Fitting a nanobody to a Streptomyces DUF4304 protein

A surface that mixes glycine-rich loops, aromatic rings and charged side chains poses an awkward chemical problem. A binder has to cover the greasy parts while replacing the water it strips from the polar ones. Here that surface belonged to a DUF4304 domain-containing protein from an unclassified Streptomyces, and the binder was a nanobody. Every structure and binding outcome below was computed, not measured.

Target sequence: METTSEVFAGAVRAGIEPGLRRLGFVGSRGCFELRDPEVWRLLGIQKAGGSSSSRVRFTVNVMIMDKSVWEEARTGFSKAPARPNPNNVYGQWGRPRRIGALLPGGVDHWWEVTARTSPERLAAGVLSAVEDYALPFLRGGTP

Starting nanobody: QVQLQESGGGLVQPGGSLRLSCAASGTIIDFDNMGWYRQAPGKERELVASIWYGDETLYAESVEGRFTISRDNVKNTLYLQMNSLKPEDTAMYYCRDVYWNSWGQGTQVTVSS

The two are predicted to dock like this:
């Protein structure tokens, strides 16, 4: 029997990440970007923490951050990375959004994975949301 | 929506310690992307510490080594342990999920001799 964690990892590796690359993202391990010389345009897959081993929840975060703004901002953090992580909190810098805020209705949105989840349908739903709502935000660049 | 309530502030002498708590209630799906912020009089709010999935953390350079962020995802509670407090740490402290643009009332920390 495939575990919930195995279903999630398989859907990400085999469906979601390749689909993100087809949409023009580069990256791996749940962190992706649309390359731009002046702006970080980032997408992250974030798994929720929790005590349940039978259910994985995850969402998609996006972030737009001028590269020059990030270089100035990162001097205030002891271990800030050269590229910001779209799944992290950096205070007032950048324009982070969770995908639920970009969907019609504007309500927090998490996908739920159980042992019976179809990885293919899960991936298709995620990629549709990214293409229809996250991509326009990342490409348009407005708050 | 998530409602956040900070507590644990107070008046403390330099070198002292405080532990802040942030209790979350309401519809809670994600408690993995939380941060502590502070605002001193006449200054903008600044990020003090953040914590994300896998318990990875980030600290402002001014508090590194003195402050520790942690959480309890069962209780939906965020903590900030503040040690070796300095007068410069005097501020109103807030917790929030950065993705939802709301702030609580905060808890005052005053470090004074």
């Amino acid at each position: 029997m495939e575990t919930t964690s195995e279903v999630f990892a398989g859907a990400v590796r085999a469906g979601i990440e390749p689909g993100l690359r087809r949409l023009g993202f580069v990256g791996s391990r749940g962190c992706f970007e649309l390359r731009d010389p002046e702006v970080w345009r980032l997408l992250g897959i974030q798994k929720a923490g929790g005590s349940s081993s039978s259910r994985v929840r995850f969402t998609v975060n996006v972030m737009i951050m001028d590269k020059s703004v990030w270089e100035e901002a990162r001097t205030g953090f002891s271990k800030a990375p050269a590229r910001p992580n779209p799944n992290n909190v950096y205070g007032q810098w950048g324009r982070p959004r969770r995908i639920g805020a970009l969907l019609p209705g504007g309500v927090d949105h998490w996908w739920e994975v159980t042992a019976r989840t179809s990885p293919e349908r899960l991936a298709a739903g995620v990629l549709s949301a990214v293409e229809d709502y996250a991509l326009p935000f990342l490409r348009g660049g407005t708050p | 929506q998530v409602q956040l309530q900070e507590s644990g502030g107070g008046l403390v002498q330099p070198g002292g310690s405080l532990r802040l708590s942030c209790a979350a209630s309401g519809t809670i799906i994600d408690f993995d992307n939380m941060g502590w912020y502070r605002q001193a009089p006449g200054k903008e709010r600044e990020l003090v510490a953040s914590i994300w999935y896998g318990d990875e953390t980030l600290y402002a350079e001014s508090v590194e080594g003195r402050f520790t962020i942690s959480r309890d995802n069962v209780k939906n509670t965020l903590y900030l342990q503040m040690n070796s407090l300095k007068p410069e740490d005097t501020a109103m402290y807030y917790c929030r999920d950065v993705y939802w643009n709301s702030w609580g009332q905060g808890t005052q920390v005053t470090v004074s001799s």

Numbering runs sequentially along each chain, without an antibody scheme. Residues belong to the binder unless marked as the target's.

The way I see it, the first trial, Asp32→Glu/Leu58→Val/Tyr59→Gly/Tyr99→Phe, was a predicted loss for binding. Originally, Asp32 hydrogen-bonded to the backbone of target Gly49, Leu58 lay against target Phe77 and Tyr90, and Tyr59's backbone paired with target Ser78. Tyr99 also bonded to target Pro86's backbone, presumably through the hydroxyl that phenylalanine lacks. The variant had no reliable pose, leaving the cause open.

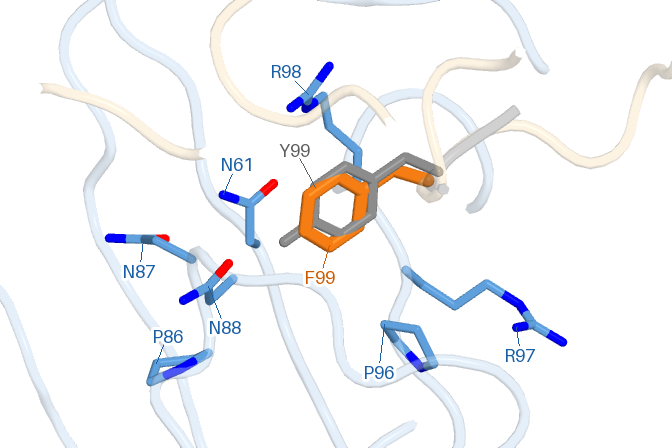
Tyr99→Phe near target Pro86, Pro96 and Arg98, with the old side chain gray, the new one orange and target residues blue. Throughout, dashed lines are the polar contacts of just the one model drawn; a bond that most other predictions lack is treated as absent in the text.

The Asp32→Glu/Leu58→Ile variant's predicted binding underperformed the starting design. Both changes were conservative, lengthening an acid in CDR1 and moving a branch point in CDR2. Either might have spoiled a close fit, but the model could not place this binder with confidence.

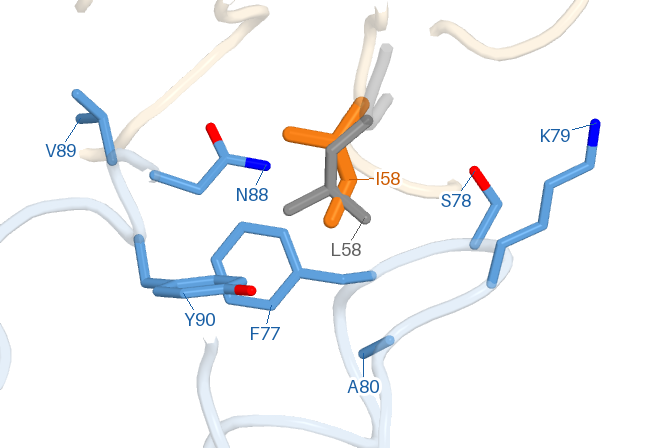
Leu58→Ile beside target Phe77, Ala80 and Tyr90.

Carrying Asn33→Asp/Trp52→Phe, the modelled complex appeared less stable than the starting one. Asn33 had hydrogen-bonded to target Gln46, while Trp52 rested on target Asn85, Asn87 and Asn88. Aspartate cannot donate hydrogen bonds as asparagine does, a possible explanation, though the new contacts were uncertain.

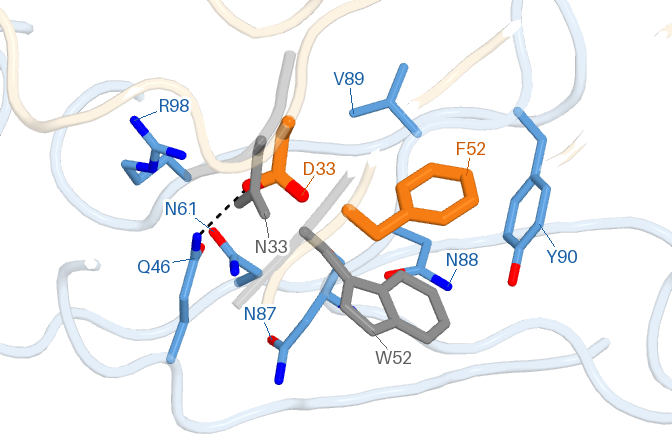
Asn33→Asp/Trp52→Phe near target Gln46, Asn87 and Asn88.

Introduced into the binder, Asn33→Ile/Tyr59→Phe gave a predicted affinity that was severely compromised. Isoleucine's side chain could not replace the hydrogen bond to target Gln46, whereas phenylalanine retained the backbone atoms Tyr59 had used. That casts suspicion on position 33, without a trustworthy pose to confirm it.

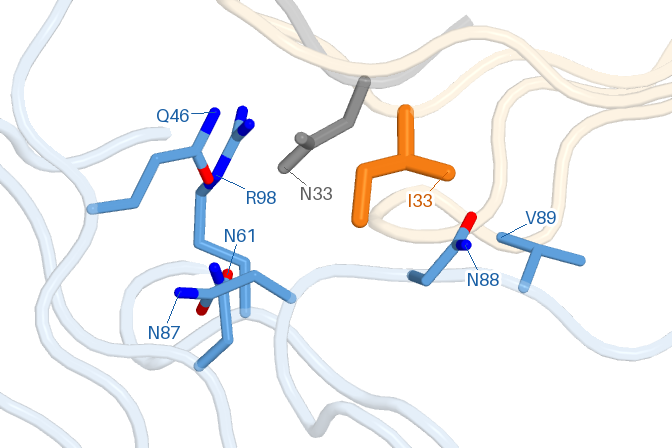
Asn33→Ile near target Gln46, Asn87 and Val89.

Introducing Trp52→Phe/Tyr99→Trp brought a predicted improvement in binding. Phe52 kept target Asn88 and reached Tyr90 in place of Asn85 and Asn87. In CDR3, Trp99 gave up the bond to target Pro86 but added Val89 to its packing against target Asn61, Pro96, Arg97 and Arg98. The broader ring plausibly covered this patch better, although neither mutation was tested alone. The pair became the best design so far.

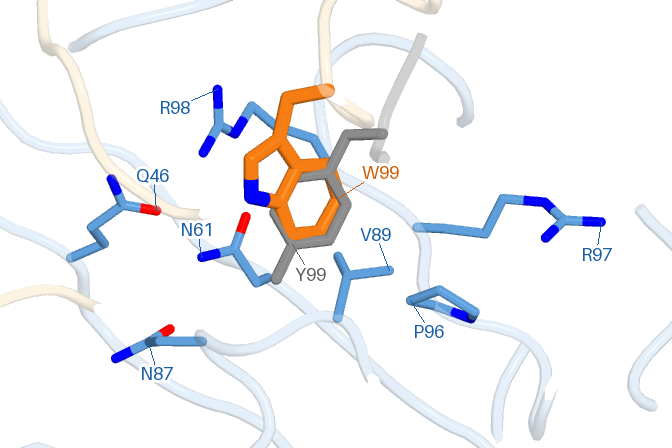
Tyr99→Trp against target Val89, Pro96, Arg97 and Arg98.

On that design, I read Phe31→Asp as a predicted loss for binding. Phe31 had no steady contact, while Asp31 touched target Ala48 and hydrogen-bonded with target Gln46 and Gly49. However, Ile29 and Asp30 both left target Trp110, so the new bonds may have cost more in packing than they returned.

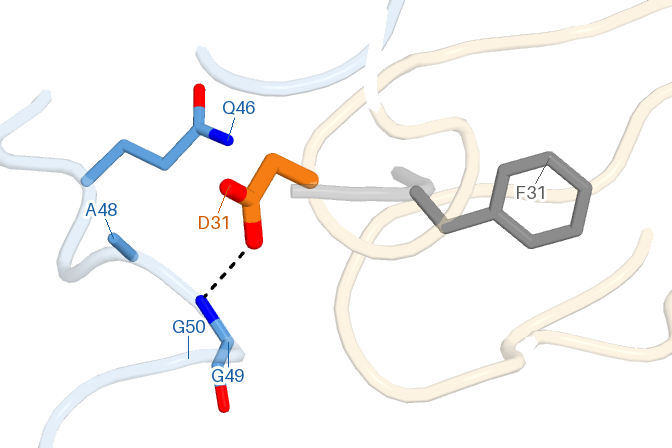
Phe31→Asp beside target Gln46, Ala48 and Gly49.

The Asp30→Met/Asn33→Gly/Leu58→Phe/Tyr59→Leu variant's computed binding fell far short of the best design so far. Met30 kept target Trp110 but lost Ala48. Gly33 dropped the bonds Asn33 now made to the backbone of target Asn87 and Val89, Phe58 lost target Phe77, and Leu59 no longer paired with target Ser78. The damage was too widespread to assign to one mutation.

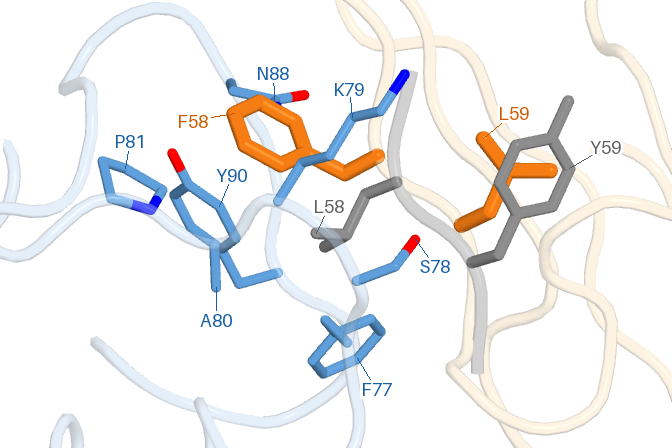
Leu58→Phe/Tyr59→Leu near target Phe77, Ser78 and Tyr90.

With Asn33→Arg/Tyr59→Asp/Val98→Thr, the modelled complex looked less stable than the best design so far. Asp59 preserved the backbone pairing with target Ser78, and Thr98 still touched target Val89. Arg33 traded its bonds to the target backbone for one to target Asn61, and brought its positive charge close to target Arg98. Repulsion is a reasonable suspect.

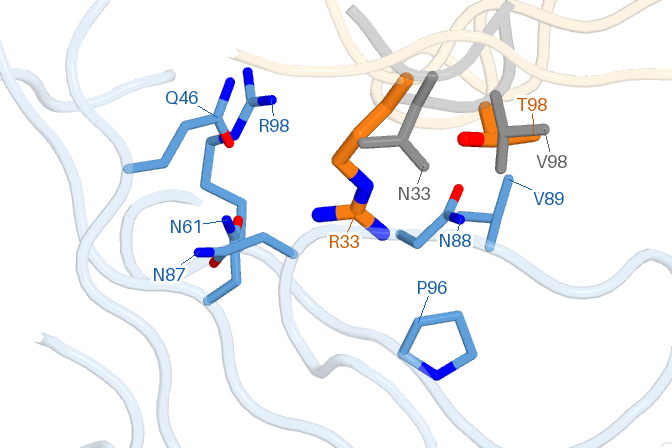
Asn33→Arg/Val98→Thr near target Asn61, Val89 and Arg98.

Placed in CDR3, Asn101→Asp gave an improved predicted affinity. Neither residue touched the target steadily. Elsewhere, Leu58 gained target Lys79, while Tyr59 lost its backbone pairing with target Ser78 and Glu64 its packing there. The contacts do not explain the gain, but Asp101 was carried forward.

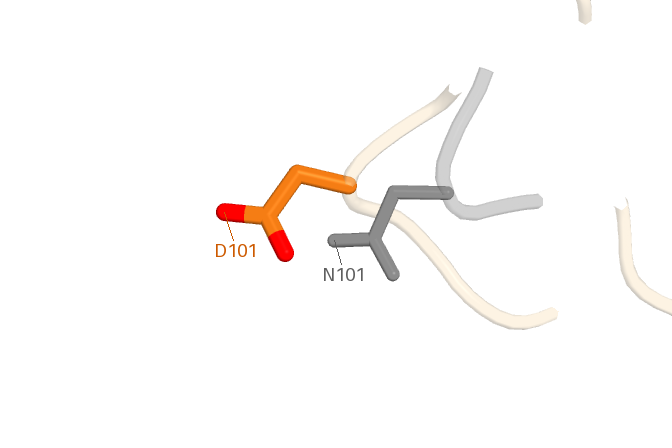
Asn101→Asp, with no target residue close enough to draw.

Adding Asp30→Arg/Phe31→Asp produced a steep decline in predicted binding. In the best design so far, Asp30 bonded to target Gln46, formed a salt bridge with target Arg98 and touched target Trp110. Arg30 merely rested on target Gly49. Asp31 picked up target Gln46, Ala48, Gly49 and Trp110 but did not replace the salt bridge, which may have mattered.

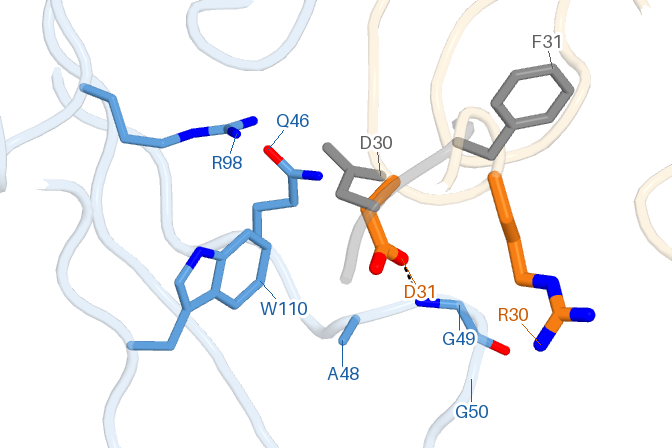
Asp30→Arg/Phe31→Asp near target Gln46, Gly49, Arg98 and Trp110.

As I see it, Phe31→Asp alone, now on the Asp101 background, was a large predicted loss. This time the aspartate only grazed target Gly49. Ile29 and Asp30 again left target Trp110, and Asp30 lost its bond to target Gln46. Perhaps Phe31 helped shape this version of CDR1 without steadily touching the target.

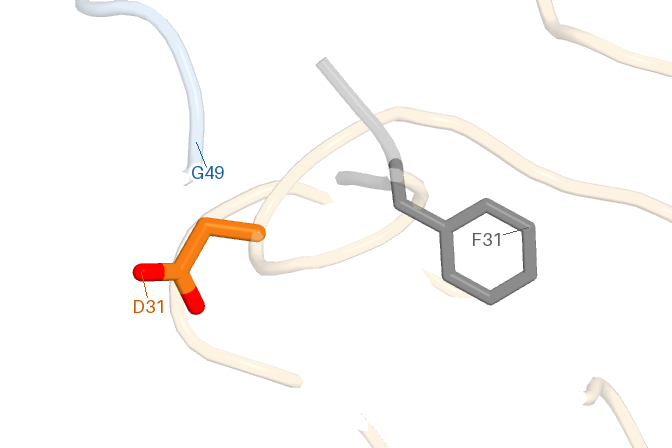
Phe31→Asp near target Gly49, with the old binder laid onto the new pose.

The Asp30→Thr/Asp32→Tyr variant's predicted binding badly underperformed the best design so far. Tyr32 reached target Arg98 and Trp110, where Asp32 had only brushed target Gly49. Thr30, though, surrendered Asp30's hydrogen bond, salt bridge and packing. With both acids gone, the loop may have been a poor partner for the target's arginine.

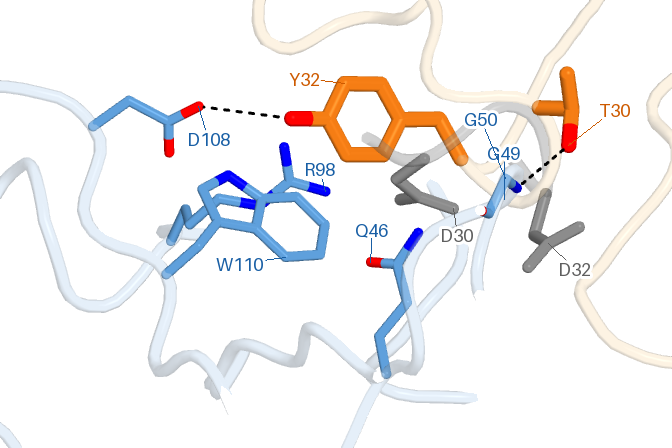
Asp30→Thr/Asp32→Tyr near target Gly49, Arg98 and Trp110, with the old binder laid onto the new pose.

Carrying Asp30→Arg/Asn33→Ser/Val98→Gly, the modelled complex appeared far more stable than the best design so far. Arg30 formed a salt bridge with target Asp108 and stayed on target Trp110, despite the like charge of target Arg57 nearby. Asp32 took over the bridge to target Arg98. Ser33 kept the bond to target Val89's backbone, while Gly98 largely withdrew from that residue. Framework Tyr37 gained a bond to target Gly91, and Trp99 reached target Asn87. Smaller side chains may have allowed closer seating, though no mutation was isolated. All three were kept.

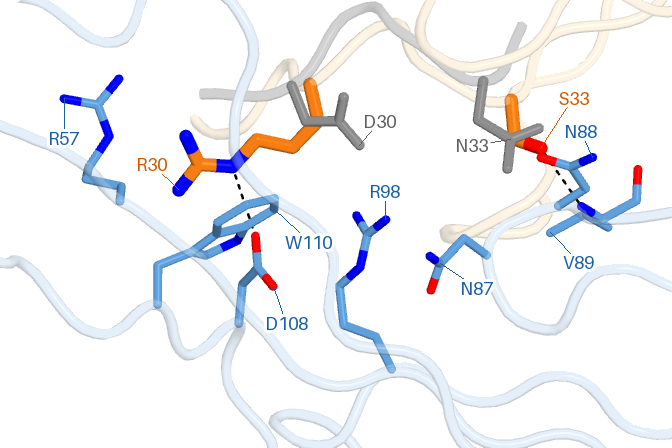
Asp30→Arg/Asn33→Ser near target Arg57, Val89, Asp108 and Trp110.

Built into that design, Asp32→Ser/Tyr59→Phe/Arg96→Lys/Gly98→Ser left predicted affinity sharply reduced. It removed the acid facing target Arg98 and shortened Arg96, which had bonded to target Gly91's backbone. Tyr59 and Gly98 had made only glancing contact. No dependable pose emerged to separate the effects.

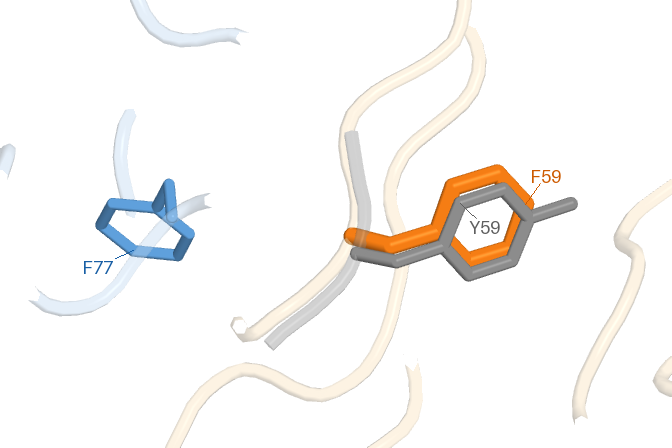
Tyr59→Phe beside target Phe77.

Introducing Arg30→Ser/Tyr53→Asn brought no real shift in predicted binding. Ser30 lost both the bridge to target Asp108 and the like-charge encounter with target Arg57, but kept target Trp110, which Ile29 rejoined. Asn53 gave up Tyr53's packing on target Lys47. Apparently neither large side chain was essential, and the best design so far stood.

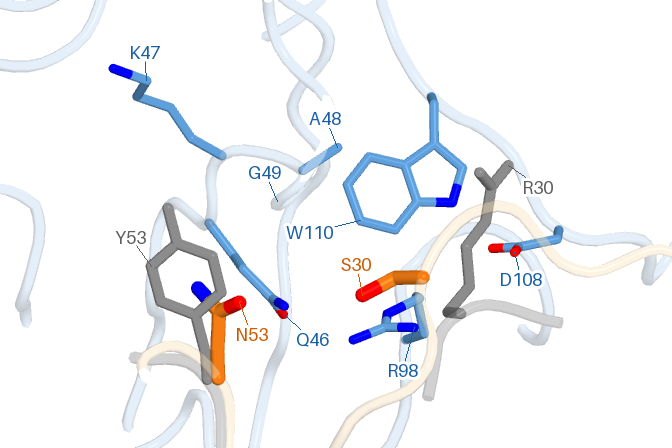
Arg30→Ser/Tyr53→Asn near target Lys47, Asp108 and Trp110.

To my eye, Phe31→Asp/Asp32→Asn/Tyr53→Ser/Trp100→Phe was a predicted gain for binding. Asp31, replacing a residue without steady contacts, bonded through its backbone to target Gln46 and Arg98, bonded to target Gly49's backbone, and packed against target Ala48 and Trp110. Asn32 exchanged the salt bridge for a hydrogen bond to target Arg98. Ser53 let go of target Lys47, Phe100 kept target Asp108, and Arg30 moved away from target Arg57 and Trp110 onto Gly49. Since Asp31 had accompanied losses earlier, its value probably depended on its neighbours. All four mutations were kept.

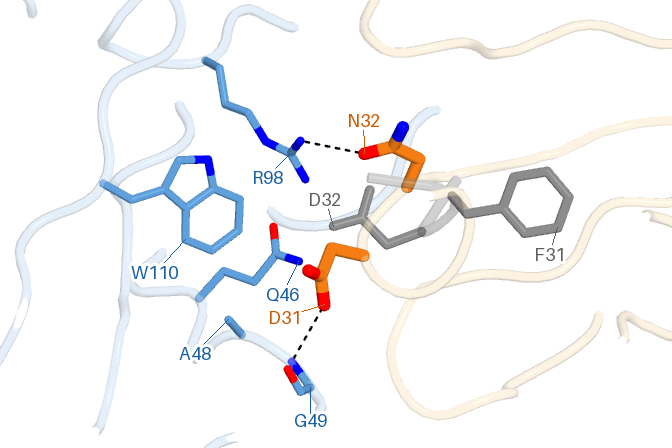
Phe31→Asp/Asp32→Asn near target Gln46, Gly49, Arg98 and Trp110, with the old binder laid onto the new pose.

That design was the overall best, with a confidently modelled interface and predicted binding far better than the start.

Final nanobody: QVQLQESGGGLVQPGGSLRLSCAASGTIIRDNSMGWYRQAPGKERELVASIFSGDETLYAESVEGRFTISRDNVKNTLYLQMNSLKPEDTAMYYCRDGWFDSWGQGTQVTVSS

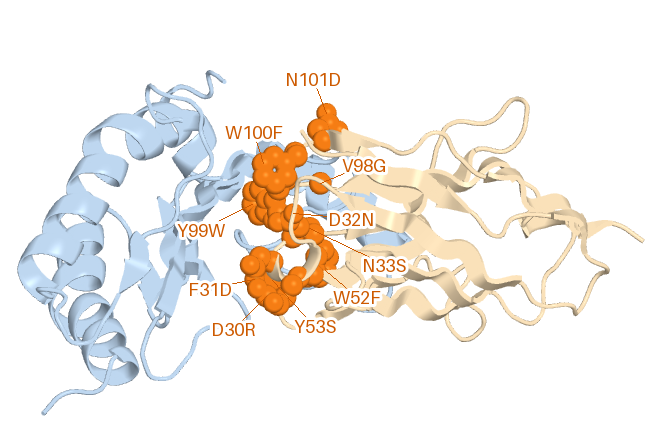
The final complex, with the target pale blue, the binder pale orange and side chains that differ from the start as orange spheres.

For this target, the predictions favor a broad aromatic at binder position 99, covering target Val89 and Pro96 through Arg98, with Phe52 and Leu58 against target Tyr90 and its surroundings. Leu47 and Leu58 supply hydrophobic cover for target Phe77. Tyr37 and Arg96 donate hydrogen bonds to target Gly91's backbone, while Glu61 and Glu64 meet target Gly76 through Lys79. In CDR1, they favor an acid or amide partner for target Arg98, continued packing on target Trp110, and a small polar residue at 33, which did best alongside Gly98. Asp101 helped for unclear reasons, and positions 30 and 53 tolerated smaller polar residues in the later design.

The predictions argue against bulk or charge at 33, replacing Leu58, stripping CDR1 of its acids, and adding Asp31 on its own, though only that last warning rests on a mutation tested singly.